# Mutations at the interface of a minibinder and a YlbF family regulator

The target is a YlbF family regulator with the sequence: MDVDSSARELGRLIAQTPEYKYYSQCAKDVDQDEETSRLLQNLKACEQEVMEAQKQGRDISEEMKAAYTRQLQEVQGKSMIKALIASQENYLKLMDKVNQRISEGIRDGAQSRIITNF

The starting minibinder has the sequence: QSISARTAFRIVVSALRPKFNILLAVMDDPEKRRALRAKFEEFERVVAEGEEIADDDEPDSDPQLSRLAIQAIRIFLDLLRELAQ

The two are predicted to dock like this:
Amino acid sequence: MDVDSSARELGRLIAQTPEYKYYSQCAKDVDQDEETSRLLQNLKACEQEVMEAQKQGRDISEEMKAAYTRQLQEVQGKSMIKALIASQENYLKLMDKVNQRISEGIRDGAQSRIITNF
Amino acid sequence: QSISARTAFRIVVSALRPKFNILLAVMDDPEKRRALRAKFEEFERVVAEGEEIADDDEPDSDPQLSRLAIQAIRIFLDLLRELAQ
């Protein structure tokens, strides 16, 4: 099996994991929920306001801090957001392991075969 | 062409560093600031390691940069969970 075929098969296997499926569903649920999507947009607007002030060297007012904190708390209070974050963490653990195995395979090949340069 | 691991790592860092900076600018609660500062230090150590790997051209640089990008995201997600307490 060549590198291209092996990479495609790995992608198929990843897509069939419960980690990927649940993360994908949580992301879809958030996108489809109007209230949660609105809260995320409000938080993004607060973020952009703070970023613009920082870019211009302006102080972040107490009103701006309170608005950002309030929006962050509203977003973090949504059960859909908690589920999305937890599912993303589980999916990222899977992908970390996948990348670890790829790294191990490359180093094994480089130490025994490629480094000797036949 | 596909996106290189170096480019993907830089994209993650450029997306996350502003979010840390926003939180550092707005967080006044001392306990939450301590957690934030600890996570930001972890994040910056990951960034420094990634820059070093990107420069050293090790045989497994691409998957290691991918792991560091993932770790940077996980650090930020862990921070969000701590701030939600």

All structures here are predicted, and every statement about binding is calculated from their interfaces rather than measured.

## The contact faces of binder helices 1 and 3

The first round introduces L77R, which is predicted to destabilize the complex severely. In helix 3, the binder's L77 rests against target residues I85, Q88 and E89. Arginine exchanges this packing for a hydrogen bond to Q88, and distant contacts made by the binder's N21, P59 and D60 also disappear. The site appears to suit a nonpolar side chain better than a charged one, and leucine stays.

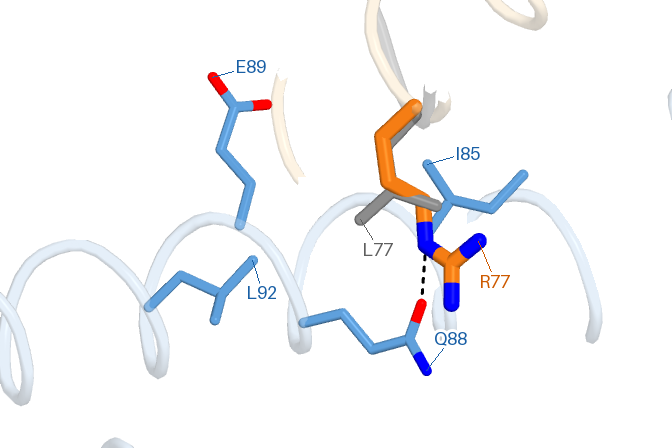
L77R beside target I85, Q88, E89 and L92, with the old side chain in gray, the new one in orange and target residues in blue. The close-ups each come from a single predicted structure, whose polar contacts are dashed; the text counts only contacts that most of the models share.

P63F, in the same helix, is predicted to be neutral. Proline meets the target's N99, I102, S103 and I106, whereas phenylalanine reaches only the isoleucines. Hydrophobic contact from the larger ring may compensate for what is lost, but it brings no net advantage and is not adopted.

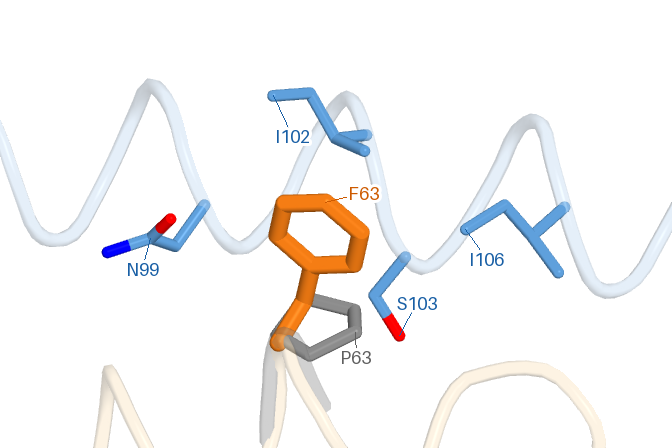
P63F with target residues N99, I102, S103 and I106.

The third round tests V26S in helix 1, and the calculation strongly disfavors it. Valine lies among the target's V50, K65 and Y68, which offer aliphatic and aromatic surfaces. The serine variant cannot be placed reliably on the target, so its contacts are unknown. A small polar side chain is plausibly a poor substitute in this largely nonpolar setting, and V26 is retained.

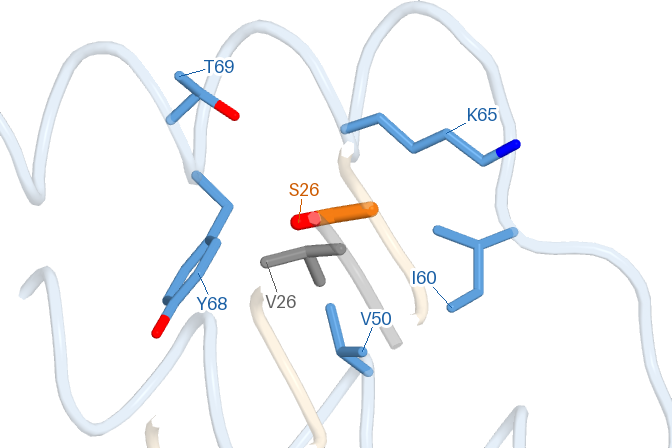
V26S among target residues V50, I60, K65, Y68 and T69.

Back in helix 3, R67Q underperforms in silico. Arginine forms a salt bridge with the target's D96 and extends along N99 and Q100; the shorter, uncharged glutamine keeps only the N99 contact. The binder's preceding loop also loses its contacts with target S103 and A110. Both charge and reach probably matter, and arginine remains.

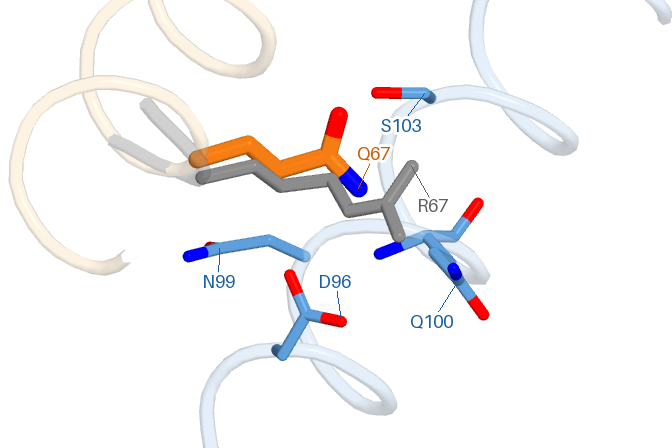
R67Q near the target's D96, N99, Q100 and S103.

In the fifth round, I22V is predicted to be beneficial. Either side chain at this helix 1 position touches target residues E47, V50, M51 and Y68, so the contacts do not explain the gain. Valine preserves the branched, hydrophobic character of isoleucine and, being one carbon smaller, may fit more comfortably. This variant becomes the best design so far.

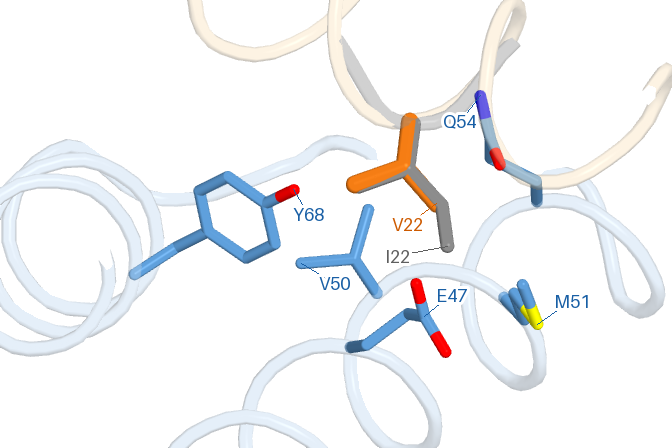
I22V with target residues E47, V50, M51, Q54 and Y68.

## Helix 2 and the neighboring contact helices

D55A makes no appreciable difference to the calculation. The position lies in binder helix 2, where neither aspartate nor alanine has a persistent contact with the target. Removing this charge apparently matters little to the interface, and the mutation is not carried forward.

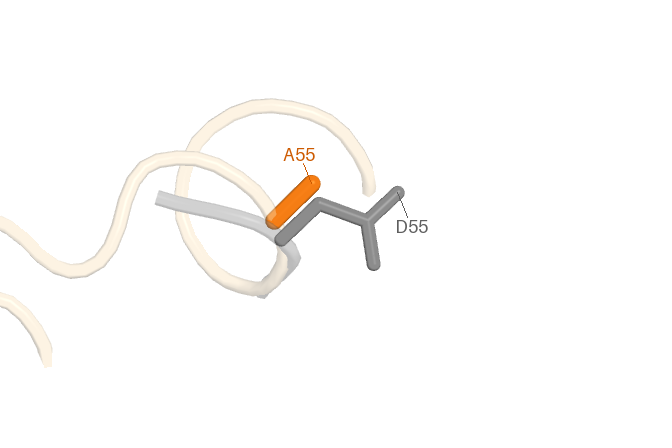
D55A, with no target residue close enough to be drawn.

The seventh round combines V26A with P63N, and the pair underperforms the best design so far by a wide margin in silico. Alanine still touches the target's K65 and Y68 but falls short of V50. Asparagine retains target I102 while losing N99, S103 and I106, and the hydrogen bond from the binder's Q64 to target S103 disappears. Packing thins on both contact helices, so the penalty cannot be assigned to either mutation alone. Both are discarded.

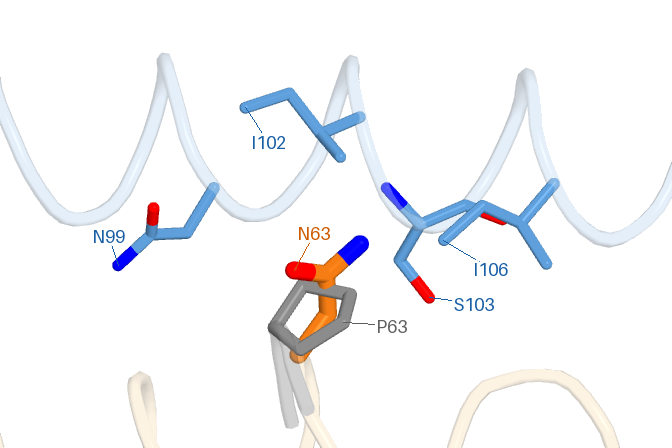
P63N beside target N99, I102, S103 and I106.

Together, V22S and R67H are predicted to be deleterious. Serine stays against the target's V50 and Y68, hydrogen bonding to the tyrosine, but gives up E47 and M51. Histidine replaces the salt bridge to target D96 with a hydrogen bond, and the binder's Q71 also bonds to that aspartate. Meanwhile, the binder's D60 loses target S103 and I106. The new polar interactions seem insufficient to replace the lost packing and charge pairing, although the mutations' separate effects are unresolved. Neither is kept.

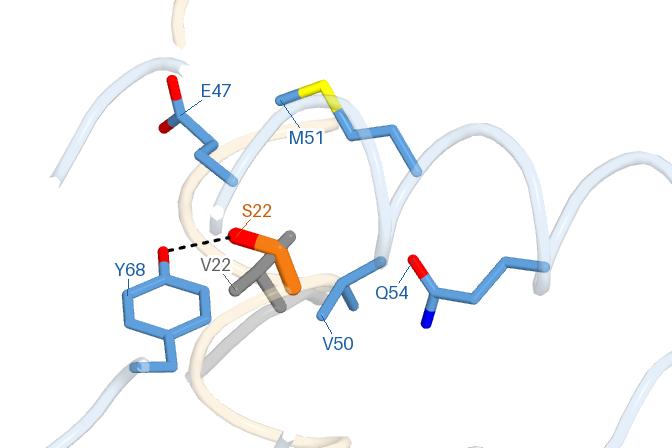
V22S among the target's E47, V50, M51, Q54 and Y68.

The ninth round brings P63V and R81M, both in helix 3, and the calculation favors the combination. Valine keeps proline's contacts with target N99, I102 and S103, though not I106. The binder's R81, initially paired with target E89, only grazes it by this stage, whereas methionine settles against I85, A86 and E89. The binder's R74 also gains contact with target K93. Broader packing by the flexible, nonpolar methionine is a plausible contribution, but neither mutation is tested alone. Both join I22V in the best design so far.

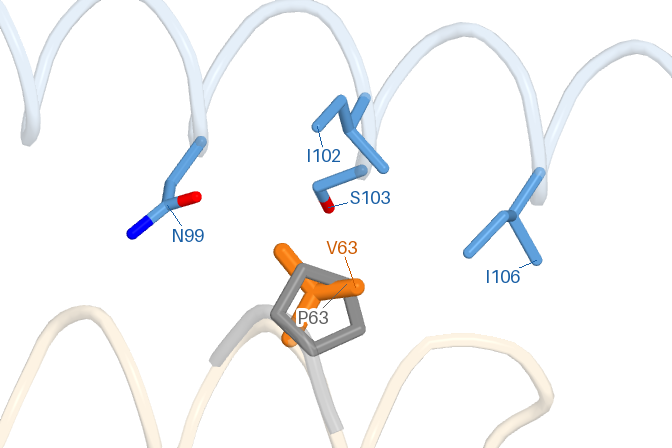
P63V with target residues N99, I102, S103 and I106.

## The N-terminal side of helix 1

With P18A, the predicted stability of the complex is essentially unchanged. Alanine touches the target's M51 just as proline does, suggesting that a small nonpolar side chain suffices and the ring is dispensable. Proline stays in place.

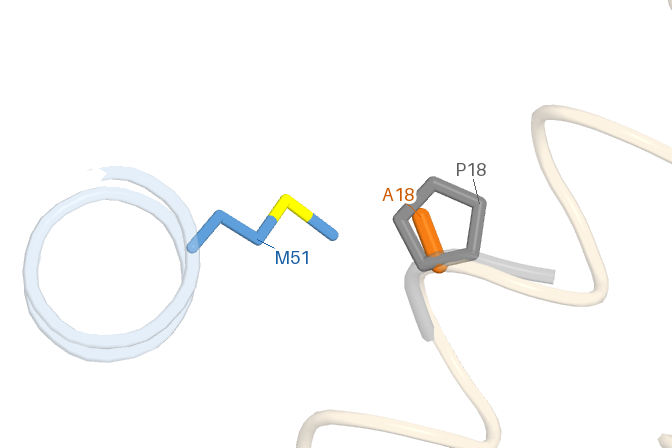
P18A next to target M51.

The eleventh round tries I11R, which the calculation neither favors nor disfavors. Although a hydrophobic residue becomes a charged one, neither engages the target consistently, which probably accounts for the tolerance. The design continues with isoleucine.

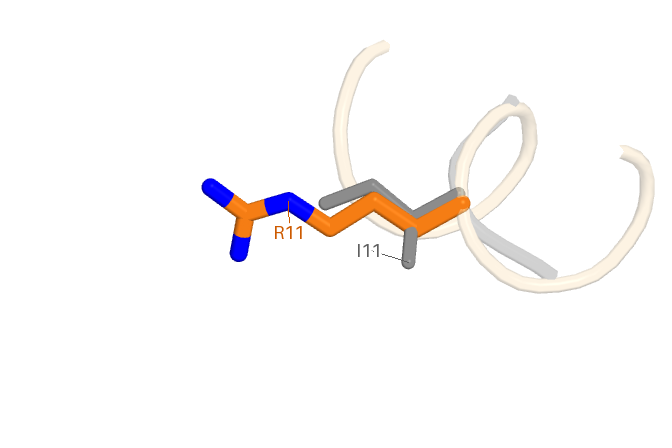
I11R, with no target residue near enough to appear.

## Helix 3 opposite the target's acidic residues

D78Q outperforms the best design so far in silico. Aspartate places a negative charge close to the target's E89, which is also negative. Glutamine removes that charge, lies against E89 and forms a hydrogen bond with it. The gain most likely comes from turning a repulsion into an attraction, since an amide can donate a hydrogen bond to a carboxylate. D78Q is carried forward with I22V, P63V and R81M.

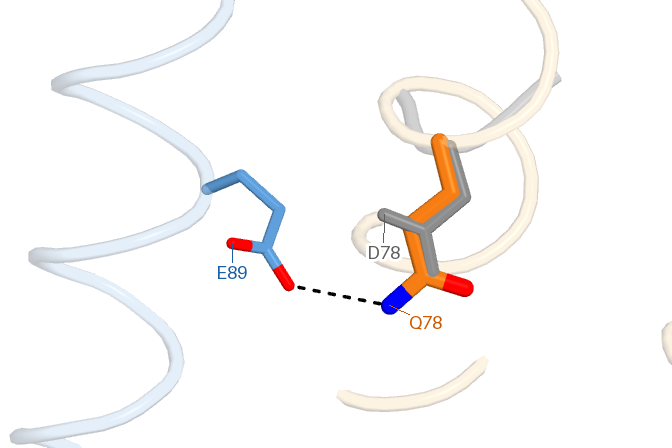
D78Q beside target E89.

In the thirteenth round, R67V is predicted to destabilize the complex. Valine maintains contact with the target's N99 but loses Q100 and the salt bridge to D96. The binder's R74 forms its own salt bridge with D96, while the binder's I70 loses touch with that residue. This rearrangement apparently fails to compensate. As with glutamine, the result suggests a preference for a long, positive side chain, and R67 is kept.

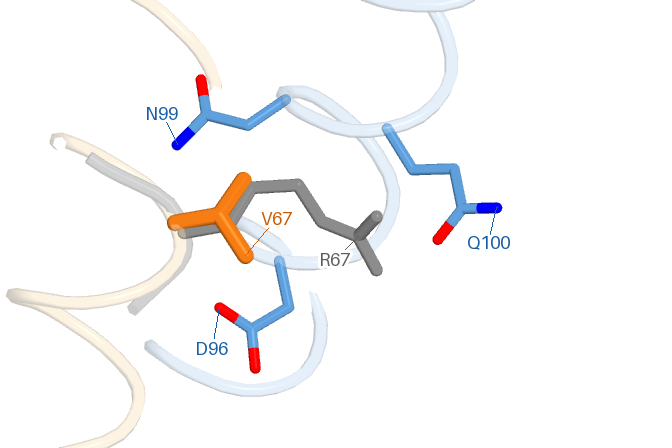
R67V with the target's D96, N99 and Q100.

## The loops and nearby helical positions

P59I and I73K, introduced together, perform on a par with the best design so far in silico. In the loop before helix 3, isoleucine contacts target R107 where proline contacts A110. Within the helix, lysine preserves the contact with target L92, presumably through the hydrocarbon portion of its side chain. Both positions may be permissive, although opposing effects could cancel. The pair is not adopted.

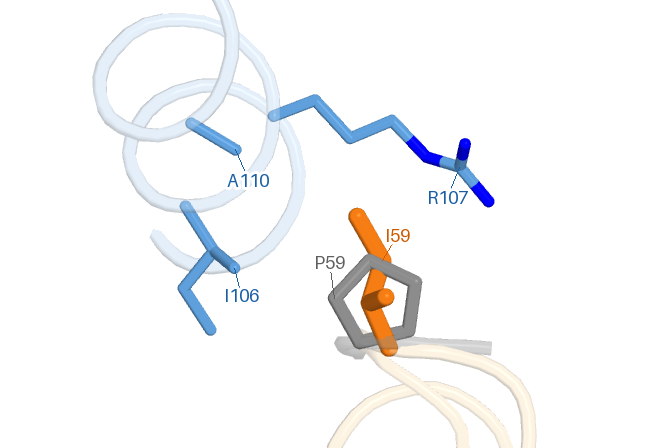
P59I near target residues I106, R107 and A110.

The fifteenth round repeats P18A, now in the presence of D78Q, and it is again predicted to be neutral. Contact with target M51 persists. Elsewhere, the binder's D28 gains a salt bridge to target K65, and the binder's I70 loses contact with target D96, with no evident net effect. P18 is again retained.

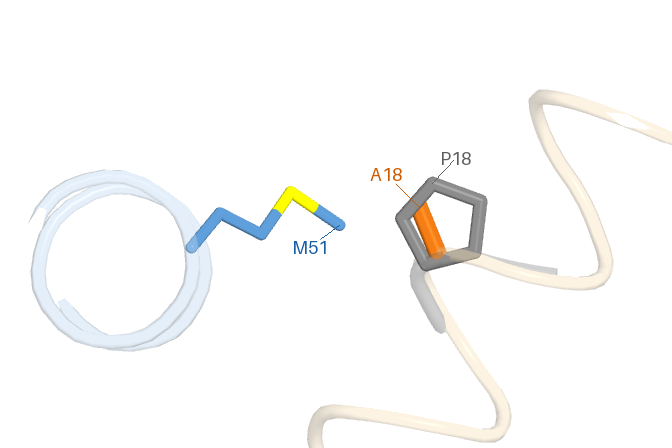
P18A alongside the target's M51.

Pairing D28E with S66T leaves the calculated outcome about the same. In the best design so far, D28, in the loop after helix 1, has no lasting target contact. The longer glutamate forms a salt bridge with target K65 but also approaches the negative E62, so attraction and repulsion may offset each other. In helix 3, threonine merely brushes target N99, as serine does. Neither mutation is taken up.

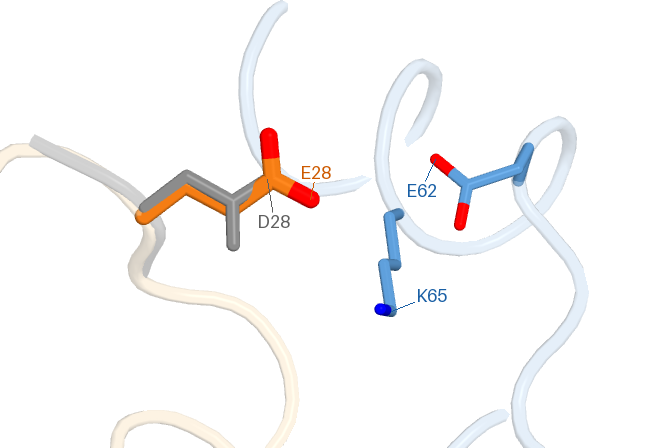
D28E with target residues E62 and K65.

## The interface as a whole

The best design overall carries I22V, P63V, D78Q and R81M. It far outperforms the starting design in silico, and its interface is predicted with confidence.

Its sequence is: QSISARTAFRIVVSALRPKFNVLLAVMDDPEKRRALRAKFEEFERVVAEGEEIADDDEPDSDVQLSRLAIQAIRIFLQLLMELAQ

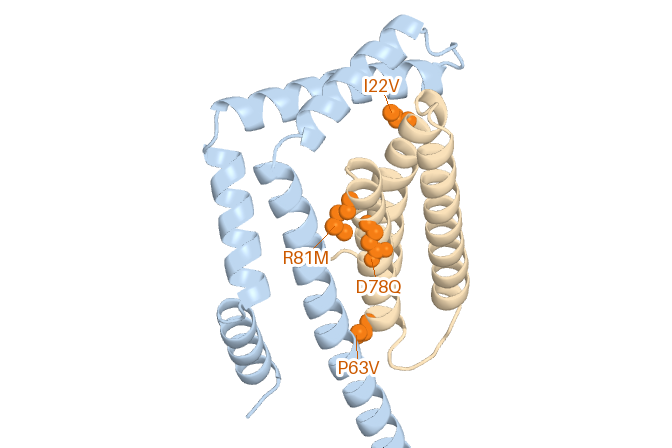
The final complex, with the target in pale blue, the binder in pale orange and the side chains changed from the start as orange spheres.

The predictions favor a binder that presents nonpolar side chains from helices 1 and 3 and complements the target's acidic residues. On helix 1, compact, branched hydrophobic residues suit the target surface around V50 and Y68: valine is preferred to isoleucine at binder position 22 and strongly preferred to serine at 26. On helix 3, leucine is favored at position 77, facing target I85. Nonpolar residues also suit binder positions 63 and 81, near target I102 and I85 respectively, although valine and methionine are supported there only as a pair.

Among the polar positions, the calculation favors arginine at binder position 67 to pair with target D96, and a neutral hydrogen bond donor such as glutamine at 78 to meet target E89. Binder positions 11, 18 and 55 tolerate the substitutions tried, as do 28, 59, 66 and 73 in their tested pairs. The predictions argue against a small polar residue at 26, arginine at 77, a shorter uncharged residue at 67 and a negative charge at 78. More generally, the variants that gain hydrogen bonds at the expense of established packing are disfavored against this target.